A nanobody against a minor tail protein from Nymbaxtervirinae

A glutamate on one strand of the target, a minor tail protein from Nymbaxtervirinae, was the landmark of this site: the starting nanobody cupped it in hydrogen bonds from its second binding loop, CDR2. Every structure and every effect on binding described here came from computation, and none from experiment.

Target sequence: MAKIESGTGFWLHTPRDVDPRSPSWFNANVGYQIEDGVLRLYFVTTTEHEADKYGNEQTTSNELMAVYGPGGWLKLDFTRGEPQGT

Starting nanobody: QVQLVESGGGLVQAGGSLRLSCAASGIDFYFYMMAWYRQDPGKQRALVARILYRGSTDYDDSVKGRFTISRDNAKNTVHLQMNSLKPEDTAVYYCNAESYTSDDDYWGQGTQVTVSS

The predicted pose of the binder on its target:
Amino acid sequence: MAKIESGTGFWLHTPRDVDPRSPSWFNANVGYQIEDGVLRLYFVTTTEHEADKYGNEQTTSNELMAVYGPGGWLKLDFTRGEPQGT
Amino acid sequence: QVQLVESGGGLVQAGGSLRLSCAASGIDFYFYMMAWYRQDPGKQRALVARILYRGSTDYDDSVKGRFTISRDNAKNTVHLQMNSLKPEDTAVYYCNAESYTSDDDYWGQGTQVTVSS
Repeated sequence: MAKIESGTGFWLHTPRDVDPRSPSWFNANVGYQIEDGVLRLYFVTTTEHEADKYGNEQTTSNELMAVYGPGGWLKLDFTRGEPQGT
Repeated sequence: QVQLVESGGGLVQAGGSLRLSCAASGIDFYFYMMAWYRQDPGKQRALVARILYRGSTDYDDSVKGRFTISRDNAKNTVHLQMNSLKPEDTAVYYCNAESYTSDDDYWGQGTQVTVSS
């Protein structure tokens, strides 16, 4: 099973132009998982806290954001930065 | 323009309850993690609770079991139900919205909570 990856912002390229509710760039807190041509995006959050009695200093949670079937997406591009504001 | 407006703060006796509200405008609520932070005099803001779009929550250990964060995505509002209040809960509480589609971070003006003995 593919792991959910996060920590680097990326551009999502799809075959169709624009879903008004789906932006093109996602920041480092969006996770992705690719399995059998299906792309899944996740809202990821990590909370830092004092180390507990087991040494854990972080709690991570995530929720499914979107699923793109095969043919519904083209690539994730990690080489471009956040969109310019102007 | 993005705007976060808090309400519901005030003076309450220890053991009492308050409900904070935050009304958000100018954002697509779907792409935002919402949170409440507190600020004590002379300190940096500290996370109290956060909530993702579909309702996953995380709480500071000091408030677990006493505070409940919730969001109403149809109304673009976030609430913090504060029960069993203690004098150490006295602080300014801030609503926060953190984007998943930019590096932008938004804050309300804050609402004072004062818990008397």

Residues are numbered sequentially along each chain, not by an antibody scheme. The glutamate was target Glu63, held by the backbone of binder residues 53 to 56. Nearby, binder Leu52 lay against target Thr45 and Glu63, while binder Tyr30 in CDR1 rested on target Phe43 and Met65. CDR3 made backbone hydrogen bonds to target Asn27 and set its Tyr100 against target Asn29, Val30 and Phe43. Each variant was made from, and compared with, the best design so far, called the parent sequence.

Variant 1. Met33→Thr in CDR1 with Asp103→His in CDR3 was predicted to bind far worse. In the parent sequence, Met33 had leaned on target Thr45, and Asp103 had sat near the like-charged target Glu82. The variant could not be placed reliably on the target, so any benefit from removing that repulsion was hidden, and neither mutation could be blamed alone.

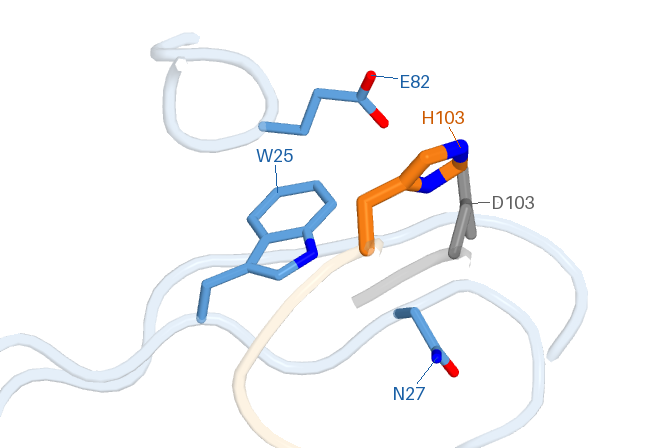
Binder Asp103→His near target Trp25, Asn27 and Glu82, with the old side chain gray, the new one orange and target residues blue. Here and below, any dashes link polar atoms that lie close in one sampled model; only those that persist from model to model count as bonds in the text.

Variant 2. Phe31→Met in CDR1 brought a large predicted loss. The phenylalanine had only grazed target Phe26 and Met65, and the methionine variant had no dependable bound structure. Such light contacts did not explain so large an effect.

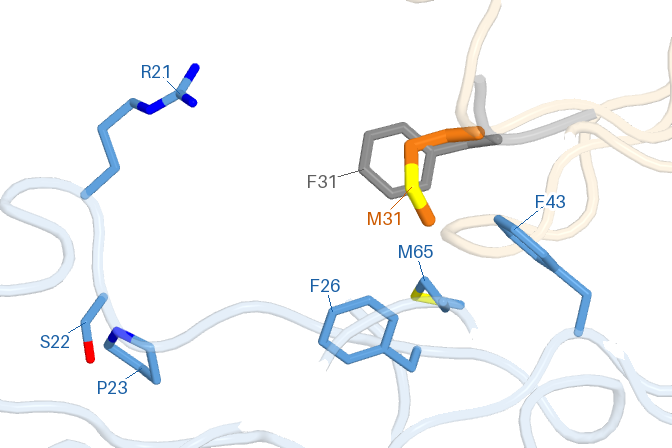
Binder Phe31→Met, with target residues including Phe26, Phe43 and Met65.

Variant 3. Together, Gly55→Lys in CDR2 and Tyr100→Trp in CDR3 were expected to hurt binding. Lys55 found no lasting partner, and the backbone hydrogen bonds from binder residues 53 to 56 to target Glu63 disappeared. Trp100 kept the tyrosine's packing and reached target Thr45, but lost the bond to the backbone of target Val44. Glycine permits turns that other residues strain to make, so the lysine may have distorted CDR2, although it was not tested alone.

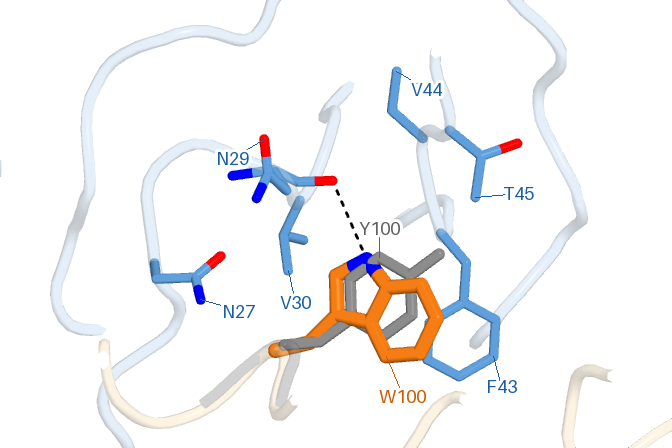
Binder Tyr100→Trp among target Asn27, Asn29, Val30, Phe43, Val44 and Thr45.

Variant 4. Tyr53→Pro in CDR2 was predicted to improve binding, and this variant became the parent sequence. Position 53 exchanged its backbone hydrogen bond to target Glu63 for packing against target Phe43. Binder Phe31 also settled onto Phe43, while binder Tyr30 left target Met65. Proline has no backbone NH to donate, but its nonpolar ring suits an aromatic neighbor and restricts the loop, which plausibly outweighed the missing bond.

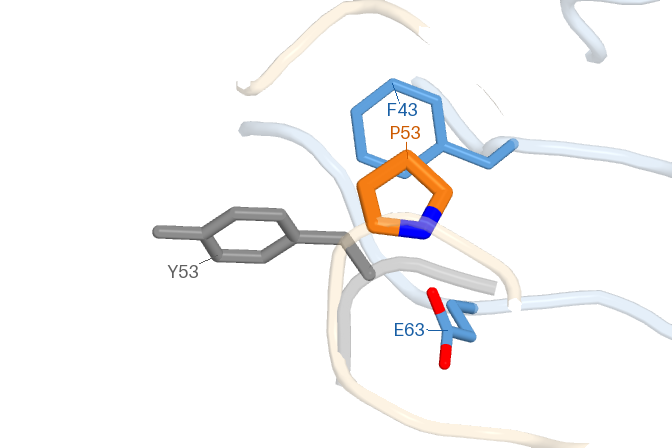
Binder Tyr53→Pro beside target Phe43 and Glu63.

Variant 5. With Leu52→Gln in CDR2, the nanobody was predicted to bind worse. Glutamine kept the leucine's contacts with target Thr45 and Glu63 and added hydrogen bonds to target Thr45, Ser61 and the Phe43 backbone. Binder Arg50 shifted a bond from target Thr45 to the Thr46 backbone, and binder Tyr100 lost its bond to target Val44. A polar group must shed water to enter an interface, and the new bonds perhaps failed to repay that cost.

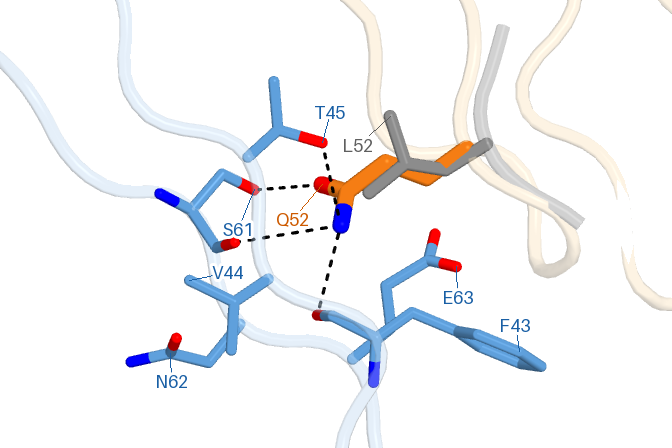
Binder Leu52→Gln, with target residues including Phe43, Thr45, Ser61 and Glu63.

Variant 6. Leu52→Glu and Asp58→Val, both in CDR2, were predicted to impair binding severely. Glu52 hydrogen-bonded to target Thr45 and Ser61 but brought its negative charge close to target Glu63. Val58 rested against target Thr47, where the aspartate had made a hydrogen bond. The bonds from binder Arg50 to target Thr45 and from binder Tyr100 to target Val44 also went. Charge repulsion was a likely contributor, though the valine's share remained unknown.

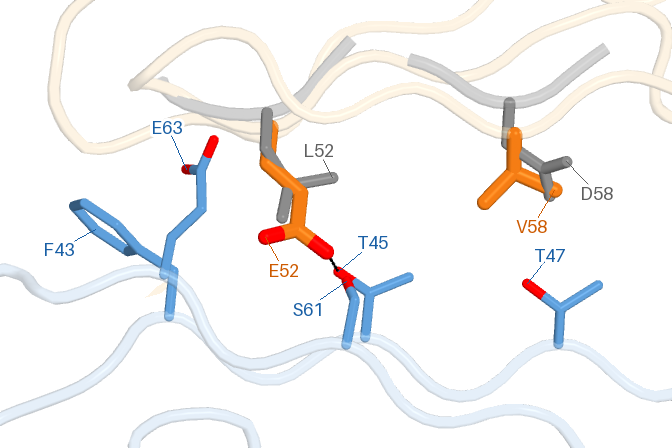
Binder Leu52→Glu and Asp58→Val with target Phe43, Thr45, Thr47, Ser61 and Glu63.

Variant 7. Pairing Pro53→Arg in CDR2 with Ser99→Arg in CDR3 gave a large predicted loss. Pro53 had lain against target Phe43, and the Ser99 backbone had bonded to target Asn27. No trustworthy arrangement of the new complex emerged. Long, charged side chains may have fitted poorly where compact ones had been, but their effects could not be separated.

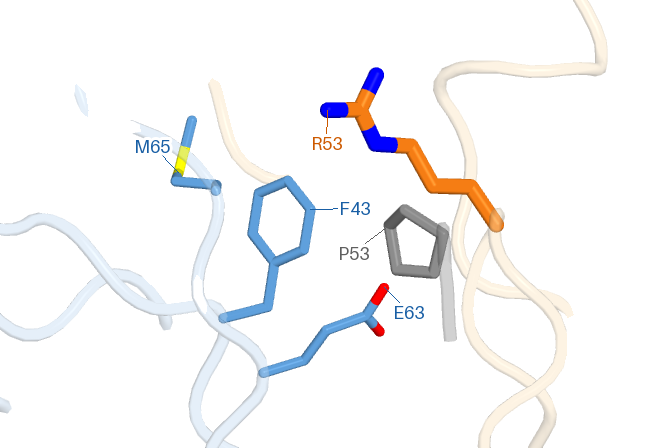
Binder Pro53→Arg near target Phe43, Glu63 and Met65.

Variant 8. Arg50→Ser in CDR2 was predicted to be harmless, but offered no gain and was not kept. The arginine had hydrogen-bonded to target Thr45 and Thr47, whereas the short serine made no persistent contact. Those bonds apparently added little, perhaps because holding a flexible side chain still costs about as much as they return.

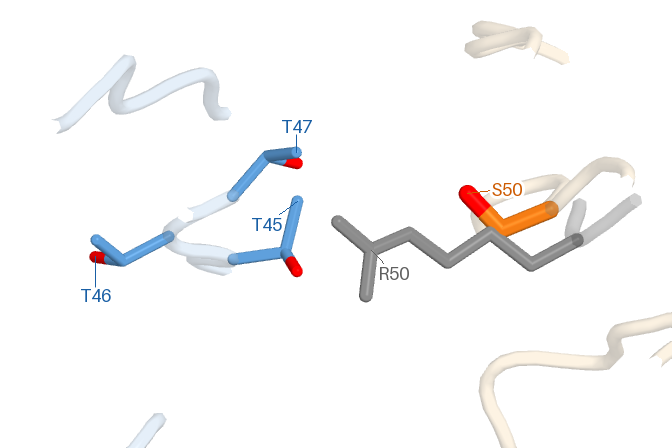
Binder Arg50→Ser beside target Thr45, Thr46 and Thr47.

Variant 9. The combination of Phe31→Asn in CDR1 and Asp103→Tyr in CDR3 was predicted to be harmful. Phe31 had been in close contact with target Phe43 and Met65, but Asn31 only brushed Phe43. Tyr103 replaced the like-charge pairing with a hydrogen bond to target Glu82 and lay against both that residue and target Trp25. Those contacts looked favorable, which cast suspicion on the polar asparagine without proving it responsible.

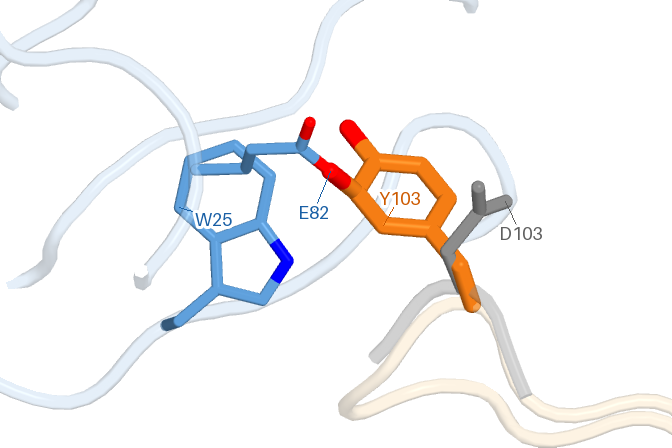
Binder Asp103→Tyr with target Trp25 and Glu82.

Variant 10. Leu52→Glu in CDR2, this time with Ser102→Phe in CDR3, was expected to hurt binding badly. Leu52 had contacted target Thr45 and Glu63, and the Ser102 backbone had bonded to target Asn27. The variant's position on the target was too uncertain to interpret. Repulsion from Glu63 would fit both this result and variant 6, but again a second mutation was present.

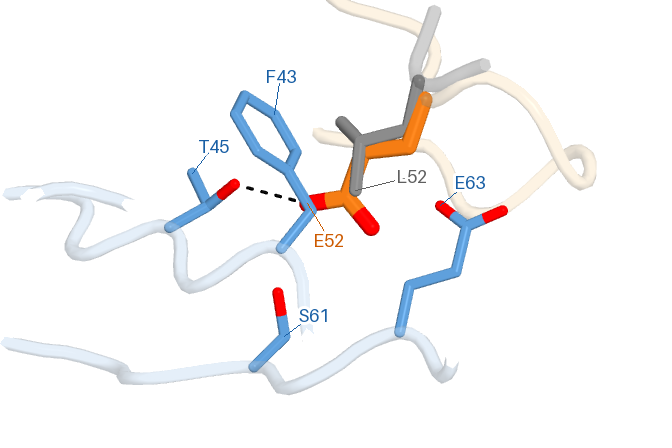
Binder Leu52→Glu among target Phe43, Thr45, Ser61 and Glu63.

Variant 11. Arg54→Asn in CDR2 was predicted to make binding far worse. The arginine had lain along target Glu63, bonded to it through its own backbone, and also bonded to the backbone of target Leu64. Asparagine still touched Glu63 and offered it a side-chain hydrogen bond, but the original bonds were gone. Binder Gly55 also lost its bond to Glu63, binder Arg50 its bond to target Thr45, and binder Phe31 its contact with target Phe43. The arginine's reach and positive charge probably helped seat the whole loop around the glutamate.

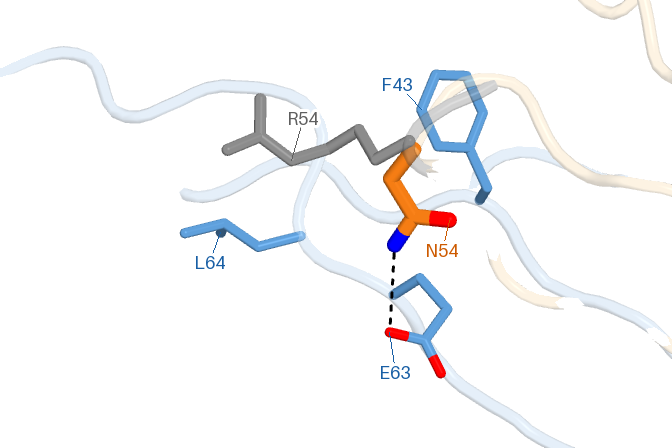
Binder Arg54→Asn near target Phe43, Glu63 and Leu64.

Variant 12. Phe31→Val in CDR1 left predicted binding about the same, and the parent sequence stood. Valine gave up the ring's packing against target Phe43 and Met65, only skimming Phe43, while binder Asp58 gained packing against target Thr47. An aromatic ring thus seemed dispensable here, and the contacts did not reveal why valine was tolerated when methionine, in an earlier parent sequence, was not.

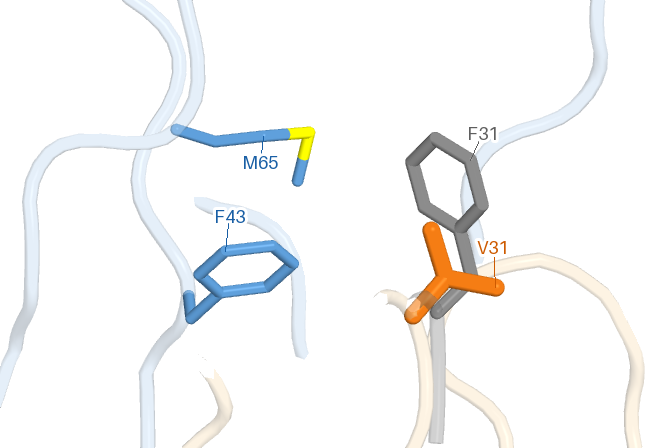
Binder Phe31→Val beside target Phe43 and Met65.

Variant 13. Phe31→Tyr in CDR1 with Ser56→Thr in CDR2 produced a predicted gain, and both mutations entered the parent sequence. Tyr31 stayed against target Phe43 but no longer against Met65. Thr56 preserved the serine's backbone and side-chain hydrogen bonds to target Glu63, though not its packing there. No new contact accounted for the gain. The branched threonine may have steadied the loop, but either mutation could have been responsible.

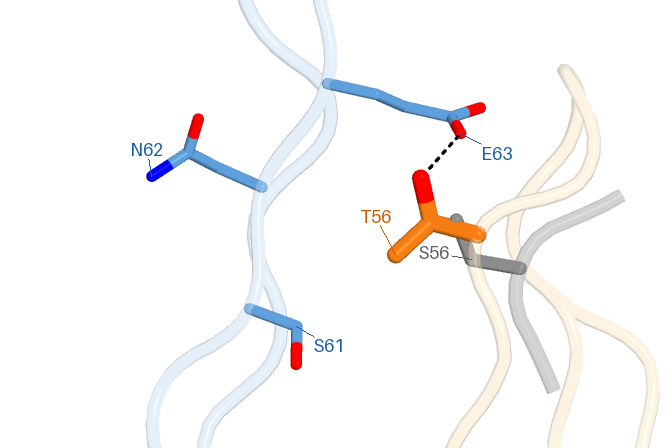
Binder Ser56→Thr with target Ser61, Asn62 and Glu63.

Variant 14. Tyr100→Phe in CDR3 was predicted to be roughly neutral and was not carried forward. Phenylalanine retained the backbone pairing with target Asn27 and the packing against target Asn29, Val30 and Phe43. It lost the packing and hydrogen bond at target Val44, which suggested that the hydroxyl contributed little.

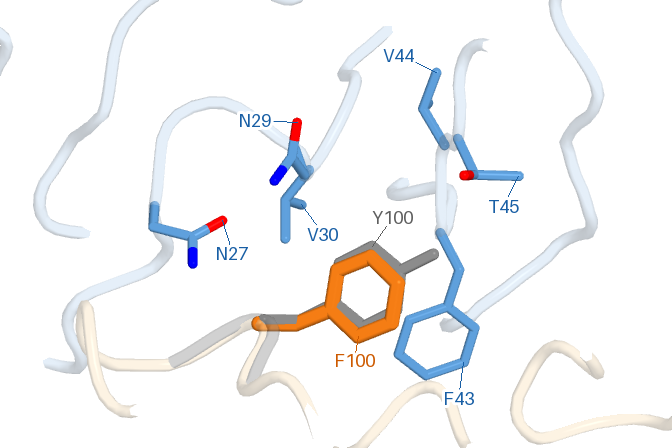
Binder Tyr100→Phe among target Asn27, Asn29, Val30, Phe43, Val44 and Thr45.

Variant 15. Leu52→Gly in CDR2 was predicted to impair binding. In this parent sequence the leucine had nestled among target Phe43, Thr45, Asn62 and Glu63, whereas glycine scarcely reached Glu63. Binder Arg50 gained a bond to the target Thr46 backbone and binder Thr56 moved against Glu63, apparently without compensating. Taken with the polar replacements, this suggested that the position needed nonpolar bulk.

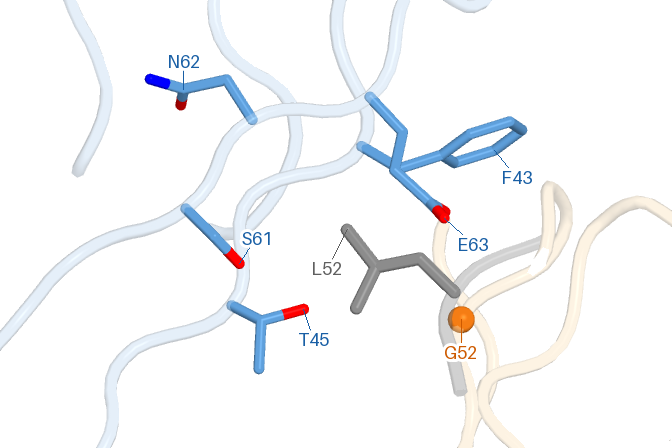
Binder Leu52→Gly with target Phe43, Thr45, Ser61, Asn62 and Glu63.

Variant 16. For Ser99→Gly in CDR3, the result was a predicted loss. The backbone hydrogen bond to target Asn27 survived, binder Asp103 gained a bond to the same residue, and binder Thr56 gained packing against target Glu63. The contacts therefore did not explain the loss, although glycine may have made the loop more flexible and costlier to order.

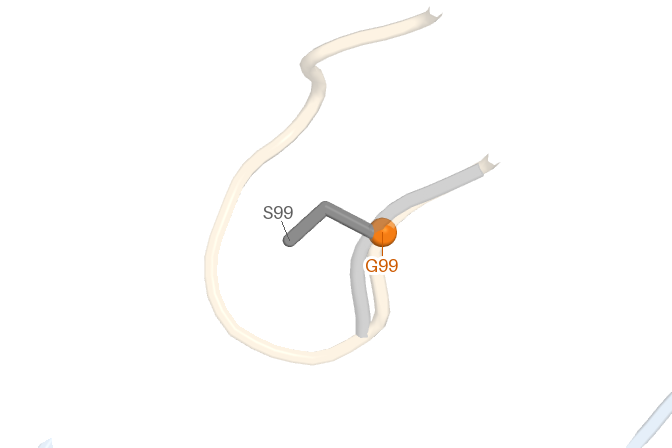
Close-up of binder Ser99→Gly, with no target residue near enough to be drawn.

The best design overall was variant 13, which carried Phe31→Tyr, Tyr53→Pro and Ser56→Thr. It was predicted to bind far better than the starting nanobody, and its interface was modelled with confidence.

Final nanobody: QVQLVESGGGLVQAGGSLRLSCAASGIDFYYYMMAWYRQDPGKQRALVARILPRGTTDYDDSVKGRFTISRDNAKNTVHLQMNSLKPEDTAVYYCNAESYTSDDDYWGQGTQVTVSS

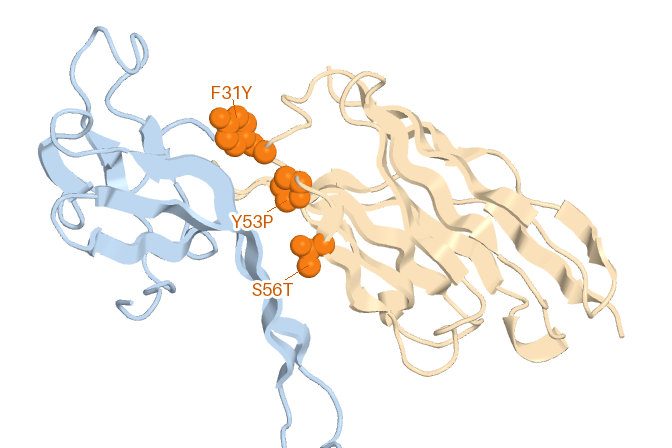
The whole final complex, with the target pale blue, the binder pale orange and the side chains that differ from the start as orange spheres.

The predictions favored a binder built around target Glu63, Phe43 and Asn27. At Glu63, that meant a CDR2 turn with a long, positive arginine at binder position 54, probably glycine at 55, and a small hydroxyl side chain at 56. Around Phe43, they favored nonpolar packing from binder Leu52 and Pro53, accompanied by Tyr30 and Tyr31, although the benefit of Tyr31 was never separated from that of Thr56. In CDR3 they favored keeping Ser99 in the stretch whose backbone held Asn27, with either tyrosine or phenylalanine at 100.

The changes to avoid, by these predictions, were a polar, acidic or absent side chain at binder position 52, asparagine at 54, methionine at 31 and glycine at 99. Binder Arg50 and the Tyr100 hydroxyl each appeared expendable. Extra hydrogen bonds did not by themselves bring better predicted binding, and the favored designs packed against target Phe43 while keeping the backbone of binder residues 54 to 56 on target Glu63.